# Mutating a minibinder against an IrrE N-terminal-like protein

The target is an IrrE N-terminal-like domain-containing protein from Xanthomonadales, and the sequence shown may be one domain of it.

Target sequence: MLTLSHLAFDDVATLLARYDLRLQRVDDGEPIPGSYWGDTEAGLIGSTVYARGDTPLHSLLHEAAHLIVLPPERRAQVHTDATDSIEEEDAVCVLQCLLGDAIPGASRERIFEDMDSWGYSFRLGSARAYVEQDAESSWQWLAERGLVRLPERVLAA

Starting 66-residue minibinder: SEREERYEKYIAELLKLPKEEFLEKFKEIVSKFSKEERIEFVERLLRKIRHFAPPEILEEVKKYLQ

The two are predicted to dock like this:
Amino acid sequence: MLTLSHLAFDDVATLLARYDLRLQRVDDGEPIPGSYWGDTEAGLIGSTVYARGDTPLHSLLHEAAHLIVLPPERRAQVHTDATDSIEEEDAVCVLQCLLGDAIPGASRERIFEDMDSWGYSFRLGSARAYVEQDAESSWQWLAERGLVRLPERVLAA
Amino acid sequence: SEREERYEKYIAELLKLPKEEFLEKFKEIVSKFSKEERIEFVERLLRKIRHFAPPEILEEVKKYLQ
């Protein structure tokens, strides 16, 4: 499981800053603000992602992706439990993997592995299979928002 | 649909609880469902919680897909 402590904080913060998001580090052993249950999972309040050294990168990127897919003016109303949309959740699961490629010491392939180890339990048996073979509507949803370019198999569909 | 709205209401109730109370309430809710409803509800619930629920909670909830 790749966590924030395995990475350079500034590299992760730089990725988030590209989307006008802030990364706030939480001291070891402290509750994570905006985290649903406050274990290791990242928290989300407004445009700030909260994470501890033991926060998994997949969790951090999932919360960041929720903010990235929203217009900035709607972020003030978001916290961890705020989405009602299964379509958005499915699309965020694609985006969080792709964001892994932008972080030194991480990759989308590592995020696939960590999501599987956590227990996301995608229909085709893995996060890789979901993103590469199953997620056509999620890719289209993200492309409509200017966040990705459609892969060839989705364009051919 | 009215069925999906009922599931969302129960999910909202679950998501108000602290972690320590979640599984007990979840088991109470699913005990009221038919097998078909239970599977539909659990699939919807897992898609909403899998990114933040600890592995031990996810494993327990997944047992109700059978």
């Amino acid at each position: 499981m790749l966590t924030l402590s395995h990475l350079a904080f500034d590299d992760v913060a730089t990725l988030l800053a590209r989307y006008d998001l802030r990364l706030q580090r939480v001291d070891d052993g402290e509750p994570i603000p905006g985290s649903y249950w406050g274990d290791t999972e990242a928290g989300l309040i407004g445009s700030t992602v909260y994470a501890r050294g033991d926060t998994p990168l997949h969790s951090l990127l999932h919360e960041a992706a929720h903010l990235i897919v929203l217009p900035p003016e709607r972020r003030a109303q978001v916290h961890t439990d705020a989405t009602d949309s299964i379509e958005e959740e499915d699309a965020v699961c694609v985006l969080q993997c792709l964001l892994g490629d932008a972080i030194p010491g991480a990759s989308r392939e590592r995020i696939f592995e960590d999501m599987d180890s956590w227990g996301y339990s995608f229909r085709l048996g893995s996060a890789r299979a979901y993103v590469e073979q199953d997620a056509e509507s999620s890719w289209q949803w993200l492309a409509e928002r200017g966040l990705v370019r459609l892969p060839e198999r989705v364009l051919a569909a | 649909s009215e069925r999906e709205e009922r599931y969302e209401k129960y999910i909202a109730e679950l998501l108000k609880l602290p972690k320590e109370e979640f599984l007990e309430k979840f088991k109470e809710i699913v005990s009221k469902f038919s097998k078909e409803e239970r599977i539909e509800f659990v699939e919807r619930l897992l898609r909403k919680i899998r990114h933040f629920a600890p592995p031990e909670i996810l494993e327990e909830v997944k047992k109700y897909l059978q």

The target's site spans helices and loops. It includes the aromatic residues Y36, W37, W118 and Y120, the histidine H62, and an acidic stretch around I86 containing D81, D84, E89 and D90.

All structures and changes in binding described here come from computation, not experiment. Each step mutates the parent, the best design up to that point.

## 1. Positions 42 and 52

The binder receives V to T at position 42 and F to I at position 52. V42, in helix 3, has no lasting target contact, while the loop residue F52 rests against target Y36, W37 and E41.

The pair is predicted to weaken binding. T42 stays out of contact, and I52 touches target Y36 and T80 but not W37 or E41. Binder R50 and H51 also lose contacts with target Y120. Losing the ring may matter, although this step cannot separate the mutations.

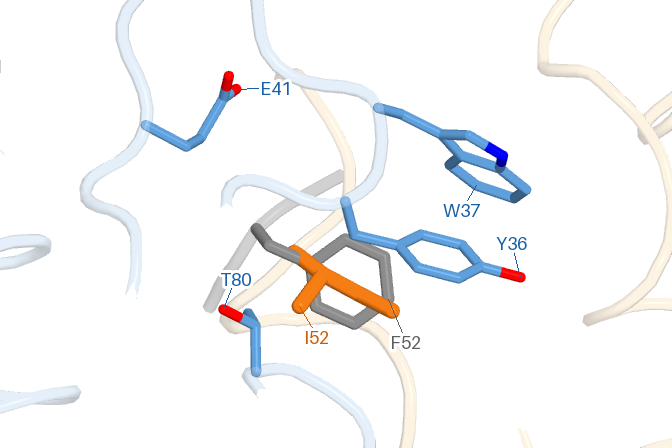
F to I at position 52 beside target Y36, W37, E41 and T80, with the old side chain gray, the new one orange and target residues blue. Each close-up shows one of several predicted models, with close polar atoms joined by dashes; the description keeps to bonds found in a majority of the models.

## 2. Position 52

F to I at position 52 is now made alone, replacing the ring that contacts target Y36, W37 and E41.

Predicted binding is weaker. I52 reaches only Y36, suggesting that a short, branched side chain cannot span the surface that the flat ring covers.

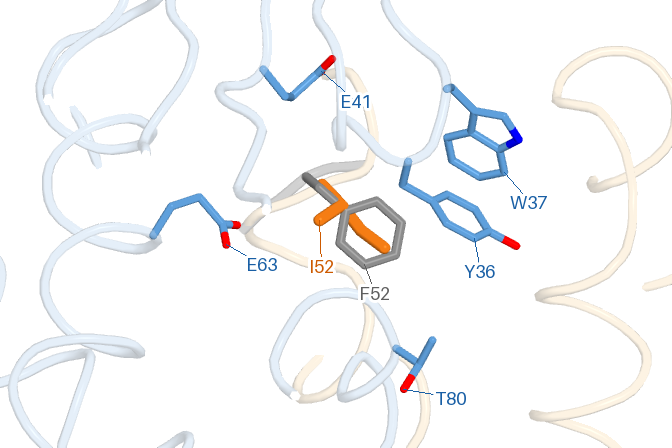
F to I at position 52, with target Y36, W37, E41, E63 and T80.

## 3. Position 55

The mutation is P to W at position 55, where the proline in binder helix 4 lies against target W118.

This is predicted to impair binding severely, and the binder can no longer be placed reliably. A compact proline suits the start of a helix, and the much larger indole probably has no room beside W118.

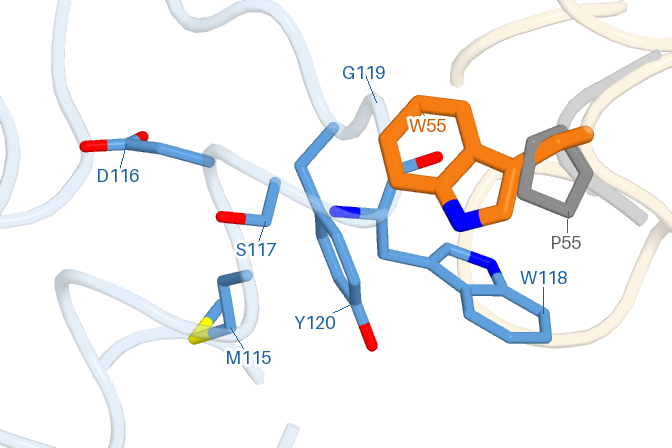
P to W at position 55, overlaid on the parent's pose near target W118, G119 and Y120.

## 4. Positions 18 and 62

This step combines P to A at position 18 with K to Q at position 62. Binder P18, in a loop, grazes target W37, and K62, in helix 4, hydrogen-bonds to target S121 and the G119 backbone.

The predicted effect is negative. Both new residues keep those contacts, so the cause is unclear. Among several shifts elsewhere, binder E8 comes near the like-charged target D84, which may contribute.

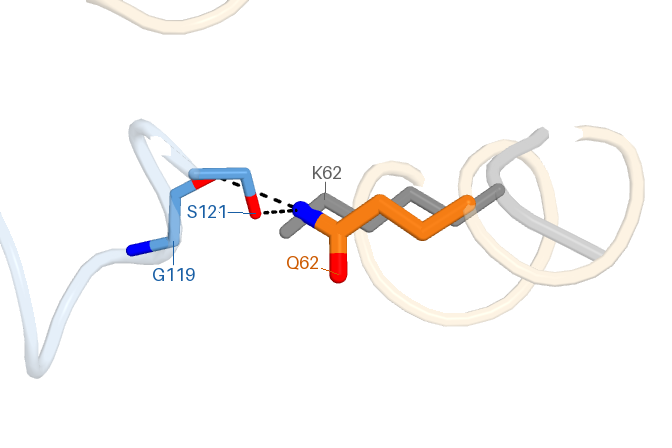
K to Q at position 62, with target G119 and S121.

## 5. Positions 50 and 58

The mutations are R to W at position 50 and L to Y at position 58. Binder R50, in helix 3, forms a salt bridge with target D90, hydrogen-bonds to W118 and the Y120 backbone, and leans on Y120 and F122. Binder L58, in helix 4, contacts target W118 and G119.

Predicted binding is far weaker, with no dependable binding arrangement. The added rings may crowd this loop of the target, but neither can be singled out.

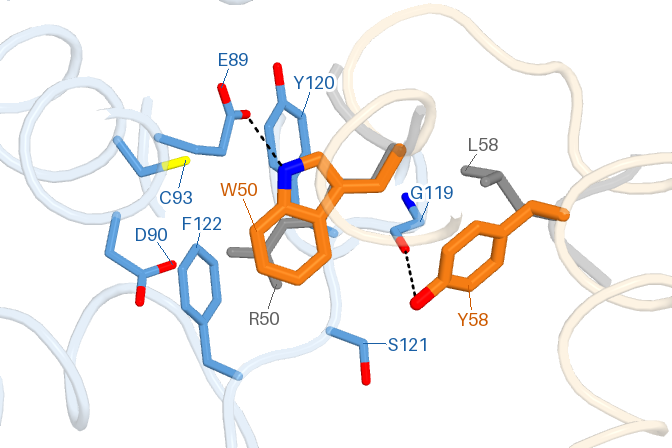
R to W at position 50 and L to Y at position 58, with target D90, G119, Y120 and F122.

## 6. Positions 53 and 57

A to Q at position 53 accompanies I to Y at position 57. The backbone of binder loop residue A53 hydrogen-bonds to target W118, and I57, in helix 4, sits against target W37.

Together they are predicted to diminish binding sharply, leaving the binder's position uncertain. Both side chains grow, so either might obstruct the close approach to these tryptophans.

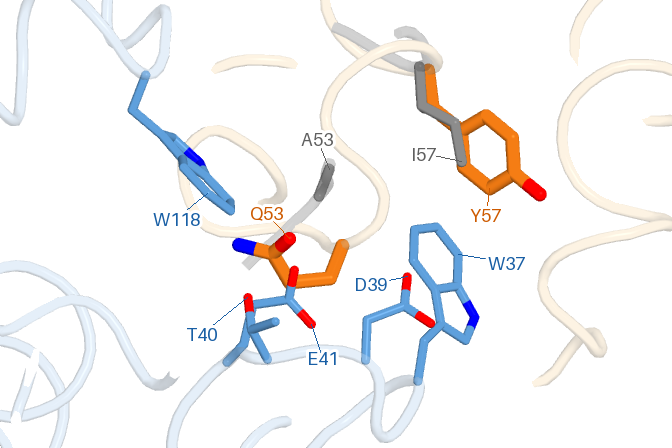
A to Q at position 53 and I to Y at position 57, overlaid on the parent's pose near target W37 and W118.

## 7. Position 50

The mutation is R to Q at position 50, replacing the arginine that engages target D90, W118, Y120 and F122.

It is predicted to strengthen binding, and this design becomes the parent. Q50 keeps the backbone hydrogen bond to W118 and still touches Y120. It gives up D90, F122 and the Y120 hydrogen bond, but bonds to the target S121 backbone, while binder K62 releases S121. A shorter, neutral amide may fit this loop well enough to outweigh the lost salt bridge.

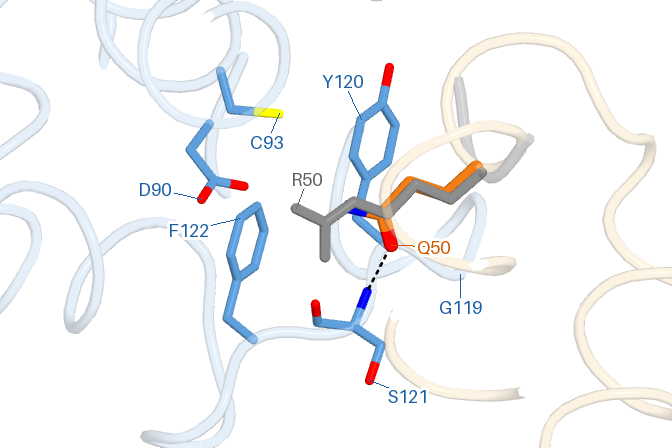
R to Q at position 50, with target D90, Y120, S121 and F122.

## 8. Position 4

E to R at position 4 reverses a charge in binder helix 1, at a residue with no persistent target contact.

Predicted binding is essentially unchanged, and the parent is retained. R4 also stays clear of the target, so its charge has no direct partner there.

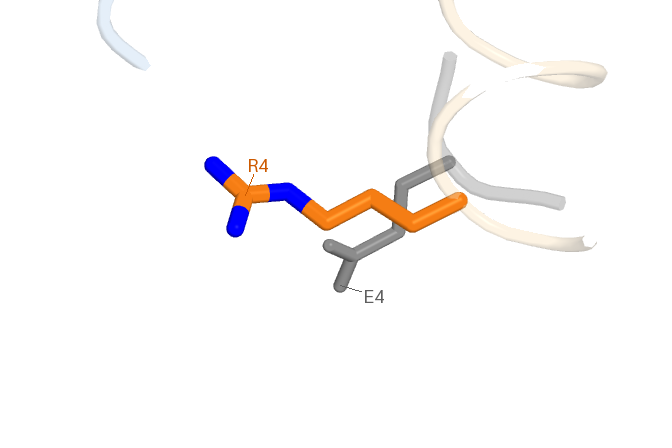
E to R at position 4, with no target residue close enough to draw.

## 9. Positions 8 and 44

The binder takes E to K at position 8 and R to W at position 44. E8, in helix 1, makes no regular target contact, and R44, in helix 3, touches target I86 in the current parent.

The pair is predicted to improve binding, and both mutations join Q50 in the new parent. K8 brushes target D84, and W44 lies against I86. Binder K48 leaves I86 and forms salt bridges with target D81 and E89. A positive charge plausibly suits the acidic stretch, and an indole suits the hydrophobic I86, but their separate contributions are unresolved here.

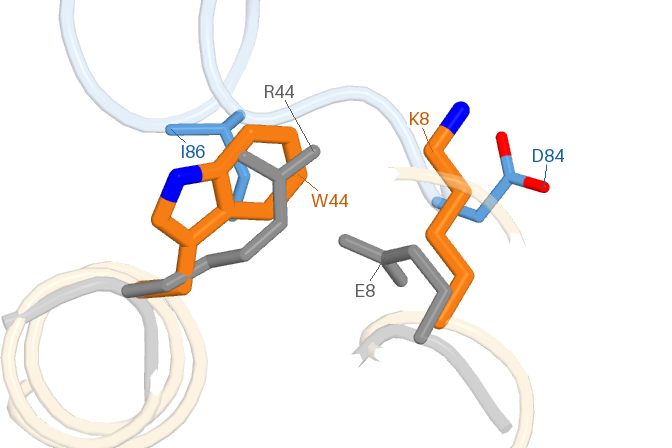
R to W at position 44 and E to K at position 8, with target D84 and I86.

## 10. Position 52

F to A at position 52 removes the binder ring that meets target Y36, W37 and E41.

The predicted effect is strongly negative. A52 touches only E41. Binder L14, L17 and K19 gain contacts with Y36, but L17 loses its hydrogen bond to W37 and K19 its salt bridge with target D39. A methyl group probably leaves the space beside the target's rings unfilled.

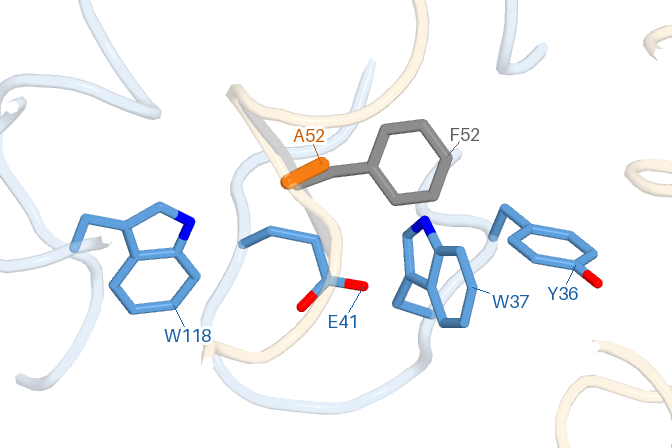
F to A at position 52, with target Y36, W37, E41 and W118.

## 11. Position 4

E to R at position 4 is repeated in the parent carrying K8 and W44, where E4 still lies away from the target.

This time predicted binding is weaker. R4 makes no contact, yet binder K48 trades target D81, T83 and E89 for D84 and I86. Given the neutral result in step 8, any effect is probably indirect and dependent on the surrounding sequence.

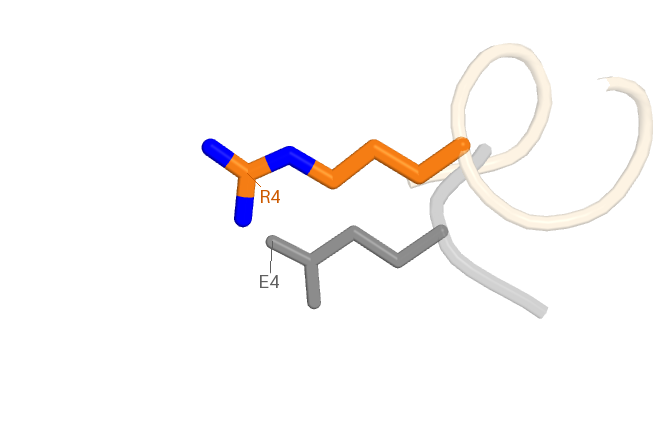
E to R at position 4, too far from the target for any of its residues to appear.

## 12. Position 59

The mutation is E to A at position 59, a residue in binder helix 4 with no sustained target contact.

It is predicted to impair binding. A59 does not reach the target either, although binder K48 loses its hold on target E89. The contacts do not explain how these changes are linked.

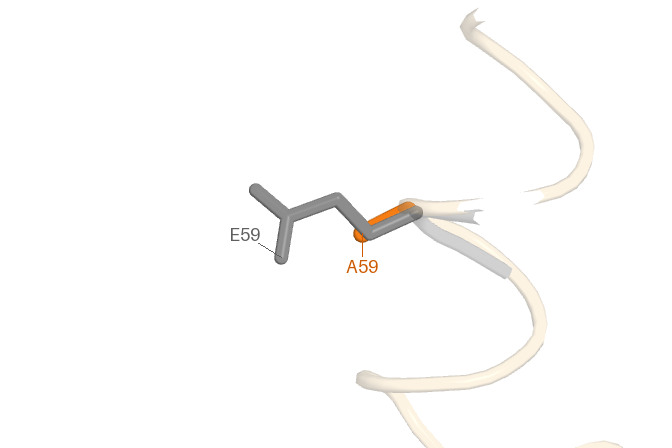
E to A at position 59, with no target residue within drawing range.

## 13. Positions 19 and 47

K to W at position 19 is paired with R to Y at position 47. Binder K19, in helix 2, touches target W37 and forms a salt bridge with D39. Binder R47, in helix 3, does the same with target I86 and D90.

Predicted binding is much weaker, and no trustworthy complex emerges. Neutral rings cannot make those salt bridges and may also fit poorly, though the loss cannot be assigned to either position.

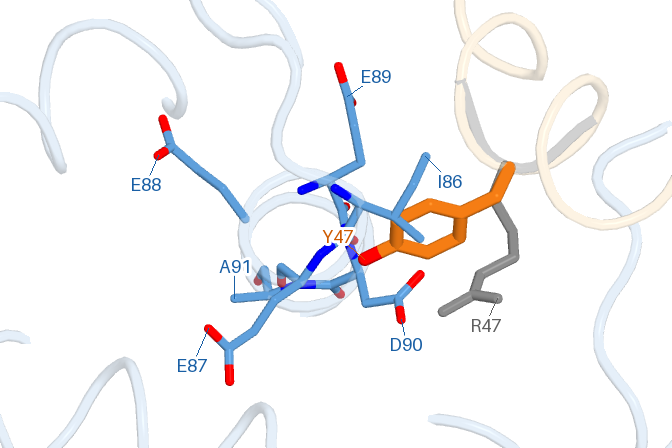
R to Y at position 47, overlaid on the parent's pose near target I86, E89 and D90.

## 14. Positions 57 and 62

The mutations are I to F at position 57 and K to H at position 62. Binder I57 contacts target W37, and K62 hydrogen-bonds to the target G119 backbone.

They are predicted to diminish binding. Both contacts persist, and the new histidine also touches target S121. However, binder L17 loses its hydrogen bond to W37 and K48 its salt bridge with target D81, so the rings may disturb how the binder sits.

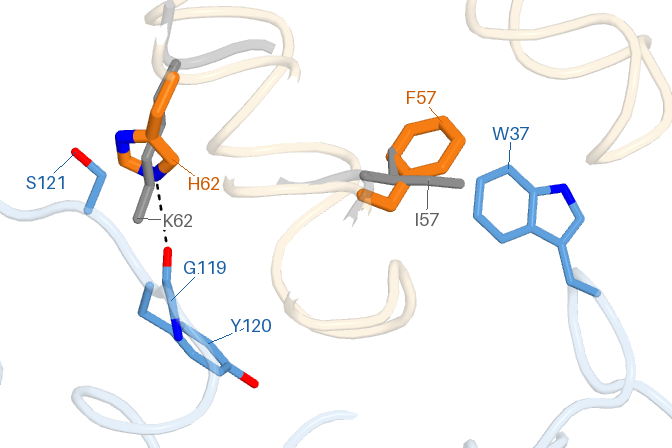
K to H at position 62 and I to F at position 57, with target W37, G119, Y120 and S121.

## 15. Position 62

K to H at position 62 is made alone, replacing the binder lysine bonded to the target G119 backbone.

This is predicted to weaken binding greatly. The histidine keeps that bond and touches target S121, while binder K48 shifts from D81, T83 and E89 toward D84 and I86. Neither glutamine nor histidine reliably carries lysine's charge, which may matter. The contacts do not explain why the loss is milder alongside F57.

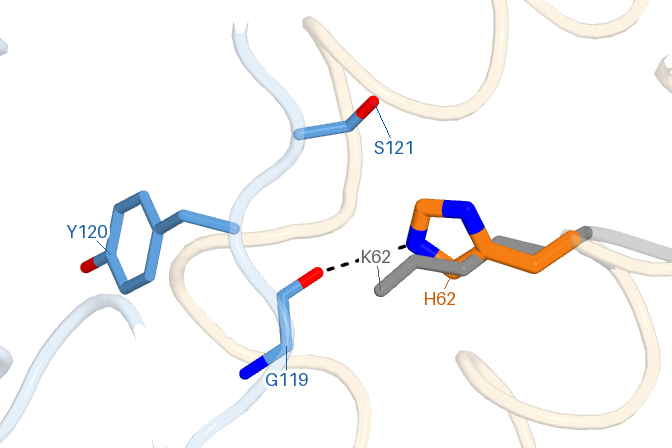
K to H at position 62, with target G119, Y120 and S121.

## 16. Position 52

F to M at position 52 puts a flexible chain in place of the binder ring adjoining target Y36, W37 and E41.

Predicted binding is weaker, and M52 contacts only Y36. Taken with isoleucine and alanine, this suggests that hydrophobicity is not enough and that the ring's breadth matters.

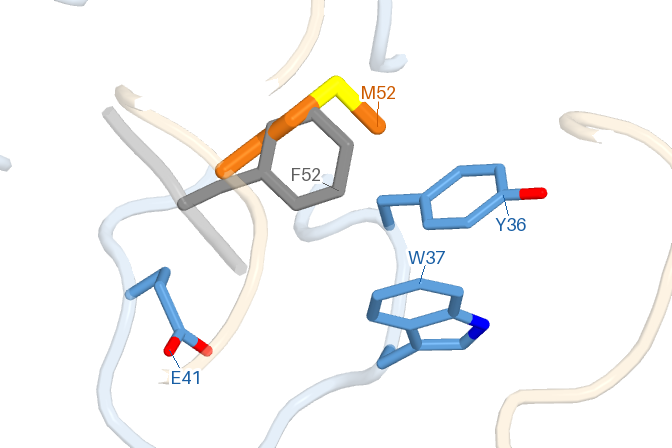
F to M at position 52, with target Y36, W37 and E41.

## 17. Position 8

K to A at position 8 removes the binder lysine that lightly touches target D84.

The predicted effect is negative. A8 makes no contact, and binder K48 again moves toward D84 and I86, losing its salt bridge with D81. This supports a contribution from K8 itself, perhaps through attraction to the acidic stretch.

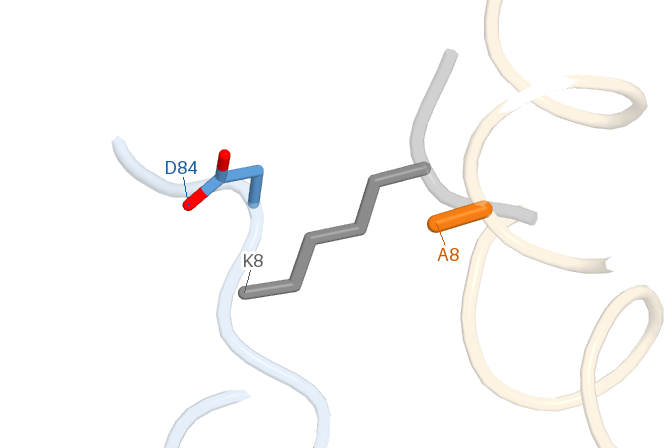
K to A at position 8, with target D84.

## What the predictions favor

The best design comes from step 9 and carries E to K at position 8, R to W at position 44 and R to Q at position 50. Its interface is modelled with confidence, and its predicted binding is far stronger than that of the starting design.

Final sequence: SEREERYKKYIAELLKLPKEEFLEKFKEIVSKFSKEERIEFVEWLLRKIQHFAPPEILEEVKKYLQ

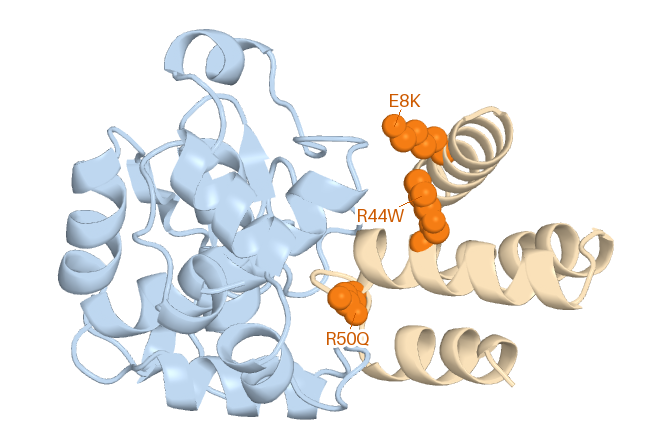
The final complex, with the target pale blue, the binder pale orange and side chains that differ from the start as orange spheres.

Around target Y36 and W37, the predictions favor an aromatic ring at binder position 52, supported by L15, F22, P54 and I57. Along the target loop from W118 to S121, they favor a neutral amide at position 50, a compact proline at 55 and lysine at 62. Binder A53 and L58 also line this loop, and H51 hydrogen-bonds to target H62 and E63, though none of these is mutated alone.

Facing the target's acidic residues, the favored design has positive side chains: K8 near D84, K19 at D39, R47 at D90 and K48 at D81 and E89. Binder W44 covers target I86, but its own benefit is not isolated.

The predictions argue against losing the ring at position 52, adding bulk near target W118, or replacing the charges at 19 and 47 together with rings. Even positions away from the target, such as 4 and 59, cannot be assumed free to change.